# Design review: a minibinder against a CinA C-terminal domain protein

The starting design is a helical minibinder of 91 residues, and the prediction cannot settle on how it sits against its target, a CinA C-terminal domain-containing protein from the FCB group.

Target sequence: MRAKMNLAEDLGRILVSRRETIAVAETTTGGLISASIVAIPGSSAYYDRGIVAYSKASKIEALAIEAGELERAGAVSEETAKLLSEAIRKVSGTTYGLAETGIAGPVRGRSPKPIGTVHIALAGPGGTEVETLLLEGDRETIQQGISKKAIMFAISRLG

Starting design: MKKEEYKEIEKLLDKIAKKISKKSKKAGKEFLKYRKELLKIAKKAQKDDKYLNELSDLFLKVQAKFKKKFNPALKDMERVWEIINDARERR

Here is the predicted structure of the unmutated complex.
């Protein structure tokens, strides 16, 4: 309630003041970023959509990401985060596209990267920025941390 | 806001000021005015958590003003934001 509302309220105030909009592509967070944003009354003024593009097929079908690009970038990479952010921005027609991909565990899957690795990207009028973090904790803690860091990243990089 | 968080913010703001001044003396002087105001509010936030939103709002304004021209300070600015938000989370 308190911490996520503060960040989501901050994001909303900035976007409203700029008359800008945002859409979100989520993988590891499963919709937590979008849920945090939508929890703010009036968020329909700046929040267009969230897509949970969890599978490879959903990234291609829902976001129109080219299959070869996705295959070369892999599921968890800075390149994939950039692709997701740019795709959600394009599909939604919003000012910004925010995306994350990462590894929440407890199993690492097929990635060589450690559990807690997350890539967060923000696509906007000035280009696309990406951040890579290594978070600690169990699956739920990592998922919540990614959601928090993604909103913080968007706030700090808007413009 | 904890005393250790205040001290870390103070150090980070000095670091940012040095990086900005290295690129532009005029911008550095302008940033130092914001540093003074930020620390004044942060000091109040040690005693009264209601000042944390005021601190956050001012810092986001400052970050937006300087971030594009002073990329070498960006990580330090992000760390200041993180400290402020961590304090708000405890509220």
């Amino acid at each position: 309630m308190r911490a996520k509302m503060n960040l989501a309220e901050d994001l909303g105030r900035i976007l409203v003041s700029r008359r800008e909009t945002i859409a979100v592509a989520e993988t590891t967070t499963g919709g937590l970023i979008s849920a945090s944003i939508v929890a703010i009354p009036g968020s329909s003024a700046y929040y267009d959509r969230g897509i949970v593009a969890y599978s490879k097929a959903s990234k291609i079908e829902a976001l129109a990401i080219e299959a070869g690009e996705l295959e070369r970038a892999g599921a968890v990479s800075e390149e994939t985060a950039k692709l997701l952010s740019e795709a959600i921005r394009k599909v939604s027609g919003t000012t910004y596209g925010l995306a994350e991909t990462g590894i929440a565990g407890p199993v690492r899957g097929r990635s060589p990267k450690p559990i807690g690795t997350v890539h967060i990207a923000l696509a906007g009028p000035g280009g696309t920025e990406v951040e890579t973090l290594l978070l600690e904790g169990d699956r739920e803690t990592i998922q919540q941390g990614i959601s928090k860091k993604a909103i913080m990243f968007a706030i700090s990089r808007l413009g | 806001m904890k005393k250790e968080e205040y001290k870390e913010i103070e150090k980070l703001l000095d670091k940012i000021a040095k990086k900005i001044s290295k690129k532009s003396k005029k911008a550095g002087k302008e940033f130092l005015k914001y540093r003074k105001e930020l620390l004044k509010i942060a000091k109040k936030a040690q005693k009264d958590d209601k000042y944390l939103n005021e601190l956050s709002d001012l810092f986001l304004k400052v970050q937006a003003k300087f971030k594009k021209k002073f990329n070498p300070a960006l990580k330090d600015m992000e760390r200041v934001w993180e400290i402020i938000n961590d304090a708000r989370e405890r509220r």

All structures and binding changes here come from a computed assessment of each variant's interface, not from measurement. Each variant is compared with its parent, the best design up to that point.

## Helix 4 and the binder's tail

N71R replaces an asparagine on binder helix 4, which has no assignable contacts while the binder's placement is uncertain. The variant is predicted to bind far better and becomes the parent. Arg71 forms a salt bridge with target Glu129, although it also lies near the like charge of target Arg157. A long, positive side chain reaching that strand glutamate probably helps fix the binder in one position.

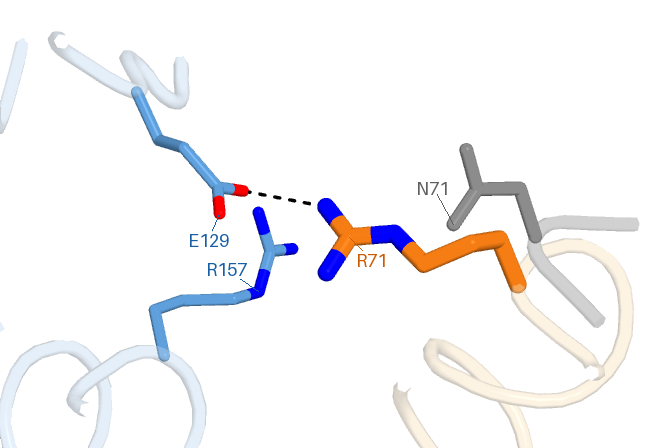
N71R beside target Glu129 and Arg157, with the old side chain in gray, the new one in orange and target residues in blue. In every panel, a dashed line is a polar contact in that particular model; only those that persist from model to model count as bonds in the text.

R91A shortens the binder's last residue, a loop arginine with no consistent partner on the target. It comes out ahead in the prediction and is carried forward. Ala91 only grazes target Arg2 and Lys4. Elsewhere, binder Arg88 and Glu89 settle against target Met5, and binder Leu60 shifts from target Asp10 to Ile155, while binder Asn85 and Asp86 lose target Leu7 and Lys148, respectively. Removing a positive charge near the target's basic N-terminus may be what helps.

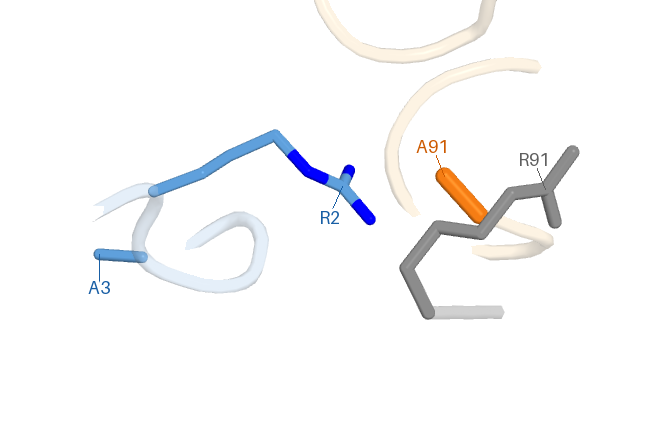
R91A with target Arg2 and Ala3.

## Along the target's terminal helices

Q63N takes one methylene out of a helix 3 glutamine that hydrogen bonds to target Ser156. The edit is predicted to be very damaging. Asn63 bonds to the backbone of that serine, and binder Glu89 comes away from target Met5. The shorter reach may force a less comfortable fit, though such modest changes do not fully explain the size of the loss.

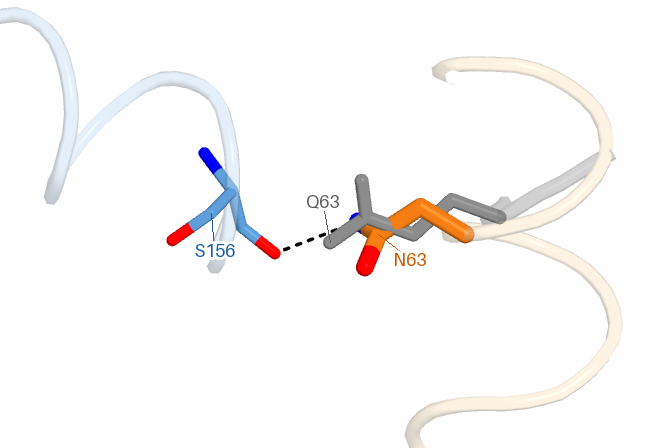
Q63N with target Ser156.

N85D puts a negative charge on helix 4, where the asparagine lightly brushes target Met5, Leu7 and Met152. This variant comes out behind in the prediction. Asp85 rests on target Leu7 and pairs with target Lys148, as binder Asp86 now also does. Binder Leu60 and Trp81 meet target Asp10, but binder Leu60, Gln63 and Glu89 give up target Ile155, Ser156 and Met5, respectively. The local gains seem to cost more along the rest of the interface than they return.

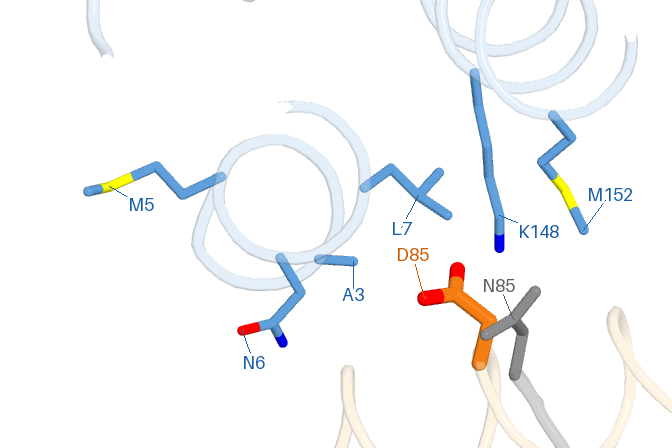
N85D among target Ala3, Met5, Asn6, Leu7, Lys148 and Met152.

L74G removes a helix 4 side chain that lies against target Arg157. Predicted binding is much worse. Gly74 makes no lasting contact, and the salt bridge from binder Arg71 to target Glu129 disappears, along with hydrogen bonds from binder Gln63 and Lys67 to target Ser156 and Leu158. The leucine likely braces these polar contacts, and glycine may also loosen the helix.

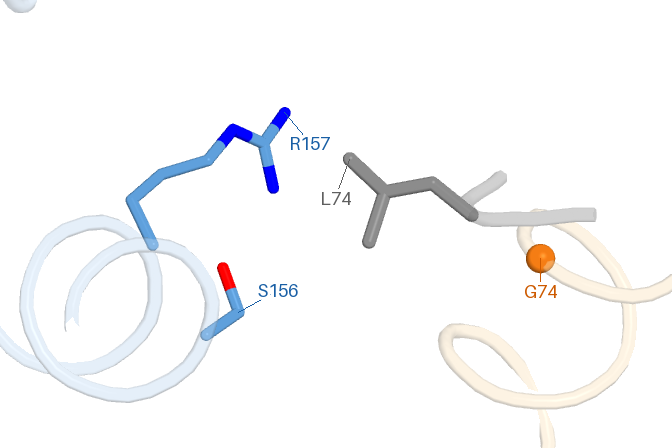
L74G with target Ser156 and Arg157.

D57Q neutralizes a helix 3 aspartate that forms a salt bridge with target Arg13 while sitting near the like charge of target Asp10. The change is computed to be unfavorable. Gln57 still touches Arg13, and binder Leu60 gains contact with target Asp10. Apparently the lost charge pair is worth more than the relief from repulsion.

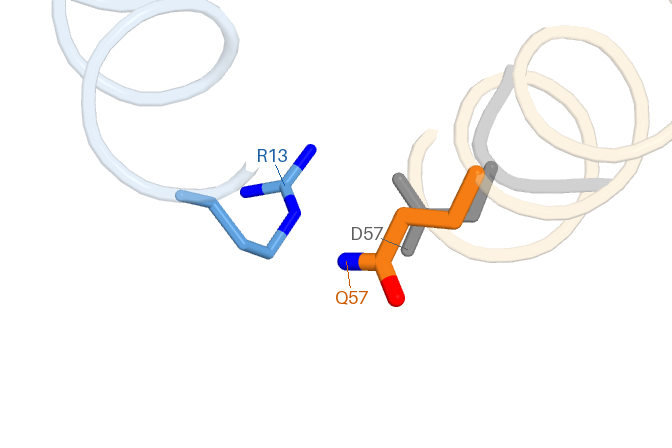
D57Q with target Arg13.

Q63R places a longer, charged side chain where the parent's glutamine hydrogen bonds to target Ser156. The variant falls far behind in the prediction. The binder no longer has a reliable placement, so there are no contacts to interpret. Taken with Q63N, this suggests that the position is sensitive to side-chain length, and perhaps to charge.

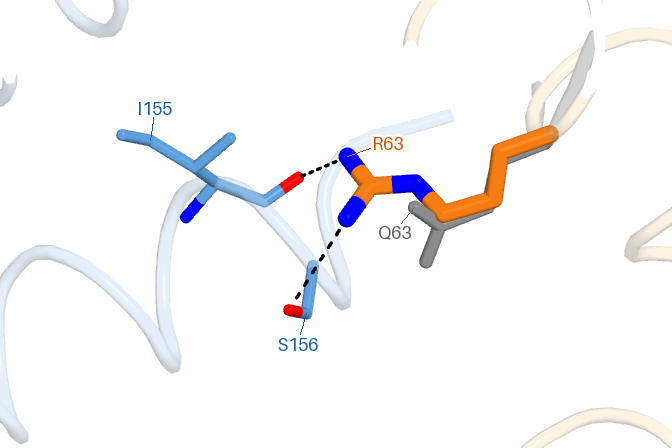
Q63R with target Ile155 and Ser156.

W81Y exchanges aromatic rings on helix 4, where the tryptophan covers a hydrophobic patch of target Leu7, Met152 and Ile155. The edit is predicted to be advantageous and joins the parent. Tyr81 covers the same patch and adds a hydrogen bond to target Asp10, so its ring and hydroxyl plausibly suit a greasy surface with an acidic rim. Binder Asn85 and Asp86 regain target Leu7 and Lys148, and binder Leu60 returns from target Ile155 to Asp10. Binder Gln63 loses its bond to target Ser156, and binder Arg88 leaves target Met5.

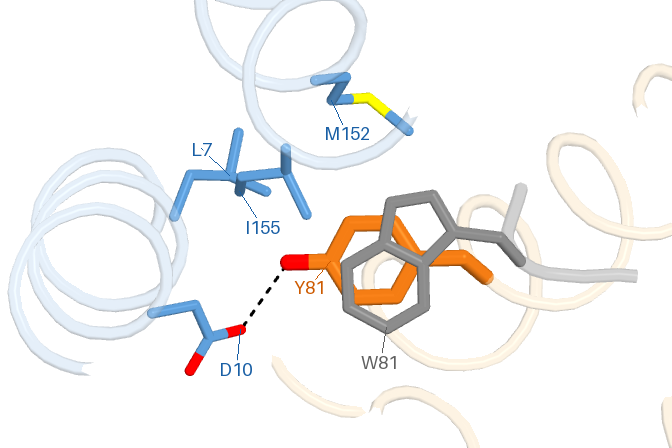
W81Y with target Leu7, Asp10, Met152 and Ile155.

## Helix 3 opposite target Asp10

L60Y enlarges the binder leucine that now rests against target Asp10. It is computed to be strongly unfavorable. Tyr60 lies on target Ile14 and Ile155, binder Gln63 recovers its bond to target Ser156, and binder Asp57 is no longer close to target Asp10. These contacts look harmless and do not explain the result, though the bulky ring may displace helix 3.

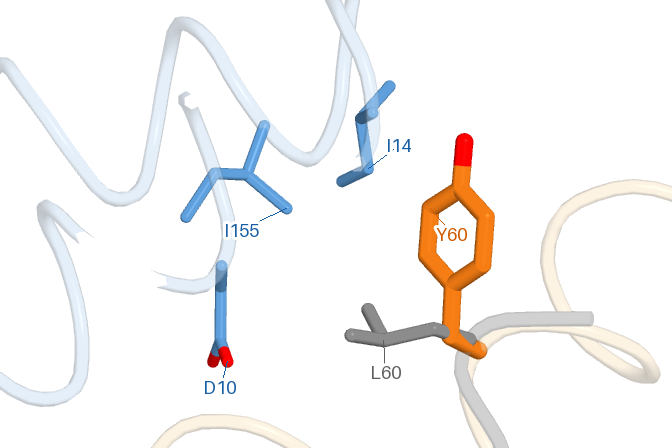
L60Y with target Asp10, Ile14 and Ile155.

L60A trims the same leucine, the one against target Asp10, to a methyl group. The variant is predicted to bind far worse. Ala60 has no stable contact, binder Asp57 again moves away from target Asp10, and binder Lys67 stops leaning on target Ser156. With both a larger and a smaller residue disfavored, leucine may act as a spacer that sets how helix 3 lies.

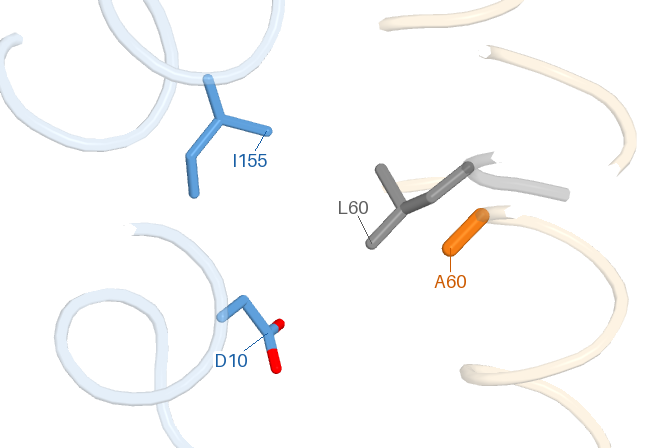
L60A with target Asp10 and Ile155.

## The charged flanks and the target's C-terminus

K75Y replaces a helix 4 lysine that pairs with target Glu131 and lies near the positive target Arg157. The prediction puts this variant behind the parent. Tyr75 finds no regular partner, and the other contacts are unchanged. The missing salt bridge is the simplest explanation, and it seems to outweigh any repulsion removed.

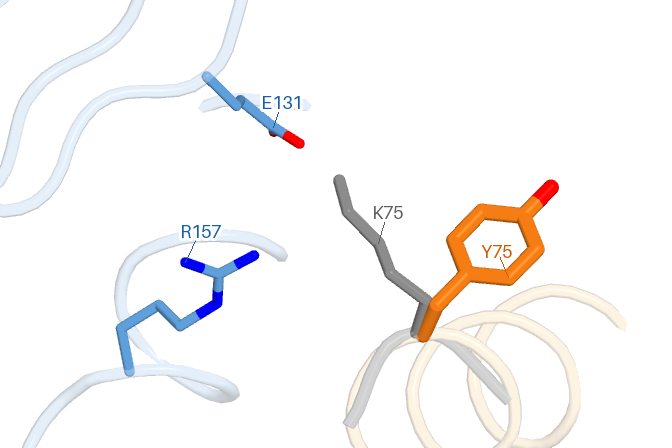
K75Y with target Glu131 and Arg157.

K67P alters a helix 3 lysine that lies against target Ser156 and hydrogen bonds to the backbone of target Ser156 and Leu158. The edit is predicted to be severely damaging. Pro67 just reaches target Gly159, while binder Gln63 picks up a bond to the backbone of target Ile155. Proline cannot donate the lysine's hydrogen bonds and probably distorts the helix as well.

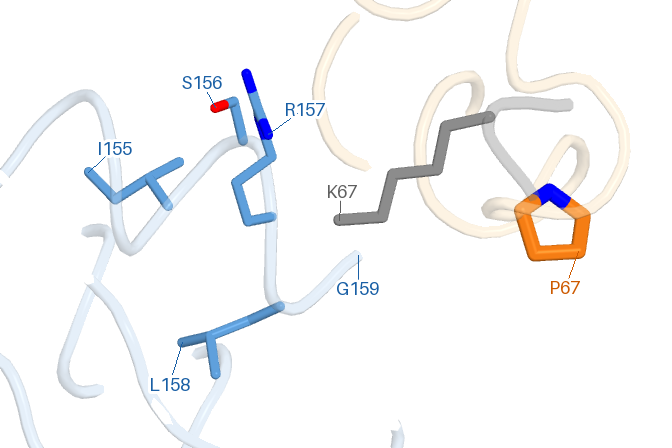
K67P beside the target segment from Ile155 to Gly159.

R88K swaps one positive residue for another on helix 4, where the arginine contacts target Asn6 and forms a salt bridge with target Asp10. Binding is predicted to be worse. Lys88 keeps the contact with Asn6 but not the salt bridge. Charge alone appears insufficient here, and reaching the aspartate may take arginine's greater length and broad guanidinium group.

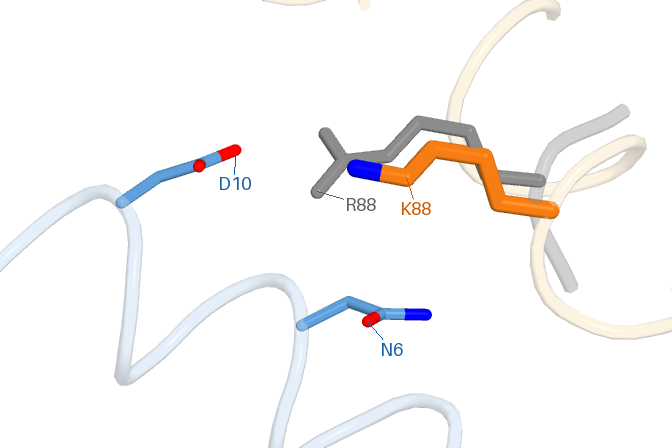
R88K with target Asn6 and Asp10.

E78P changes a helix 4 glutamate that touches and hydrogen bonds to target Ser156, pairs with target Arg157 and sits near the like charge of target Glu131. The computed effect is highly unfavorable. Pro78 retains only the packing against Ser156, and binder Leu74 loses target Arg157. Helix 3 rearranges too: binder Ser56 and Gln63 bond to target Asp10 and the Ile155 backbone, and binder Lys67 shifts its packing from target Ser156 to Gly159. Lost polar contacts and a strained helix probably both contribute.

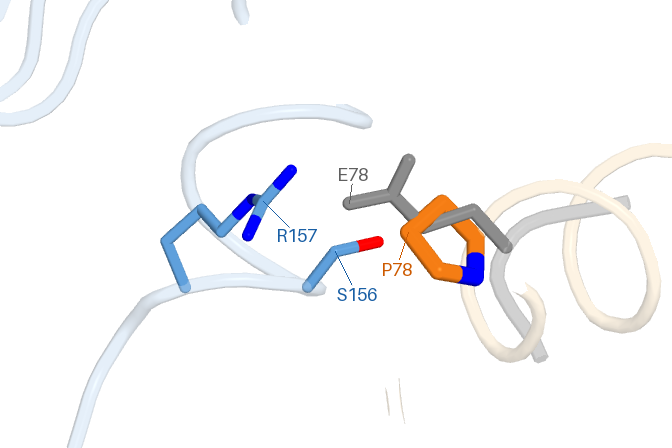
E78P with target Ser156 and Arg157.

K67R keeps the charge of the binder lysine that rests on target Ser156 and bonds to the backbone of target Ser156 and Leu158. It comes out behind in the prediction. Arg67 still rests on the serine, now joined by binder Gln63, but bonds to the backbone of target Arg157 and Leu158 and approaches the positive target Arg18. That repulsion, or the shifted bonding, may explain why lysine's compact amine is preferred.

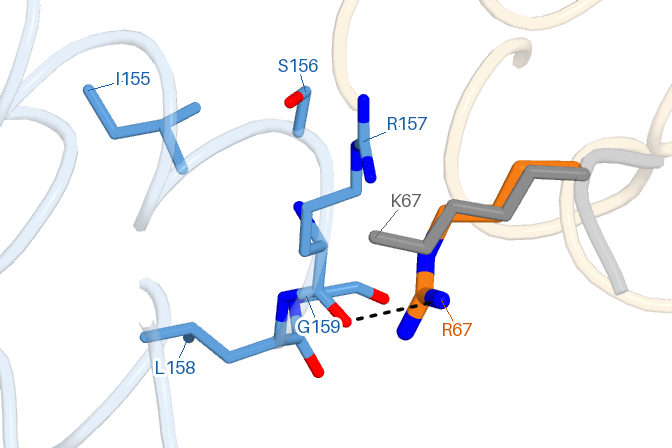
K67R beside the target segment from Ile155 to Gly159.

## The interface as a whole

The best design in the series is N71R+W81Y+R91A. It is predicted to bind far better than the start, with a confidently modelled interface formed by binder helices 3 and 4.

Final design: MKKEEYKEIEKLLDKIAKKISKKSKKAGKEFLKYRKELLKIAKKAQKDDKYLNELSDLFLKVQAKFKKKFRPALKDMERVYEIINDARERA

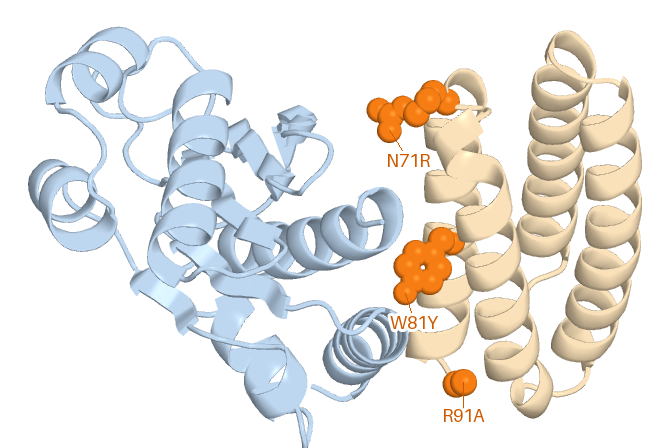
The final complex, with the target in pale blue, the binder in pale orange and the side chains that differ from the start as orange spheres.

The predictions favor a binder that covers the hydrophobic patch of target Leu7, Met152 and Ile155 and matches the charges around it. At binder position 81 they prefer tyrosine to tryptophan, likely because it also bonds to target Asp10. Leucine is favored at binder positions 60 and 74, against target Asp10 and Arg157.

Toward the target's strands, the favored binder offers positive Arg71 and Lys75 to target Glu129 and Glu131, and negative Glu78 to target Arg157. Farther along helix 4, binder Arg88 reaches target Asp10. Binder Glu82 pairs with target Lys149, and binder Asp86 and Glu89 with target Lys148, though no variant tests these acids. On helix 3, the predictions favor Lys67 for bonding to the target's C-terminal backbone, along with binder Asp57 and Gln63. The last two preferences come from variants made before W81Y, and neither residue keeps its earlier salt bridge or hydrogen bond in the final model.

The predictions argue against proline or glycine at the helical contact positions tried, against resizing binder Leu60, and against an acid at binder position 85 or an arginine at 91. They also disfavor giving up a salt bridge to escape a nearby like charge. Lysine and arginine are not interchangeable in these models, which favor lysine at binder position 67 and arginine at 88.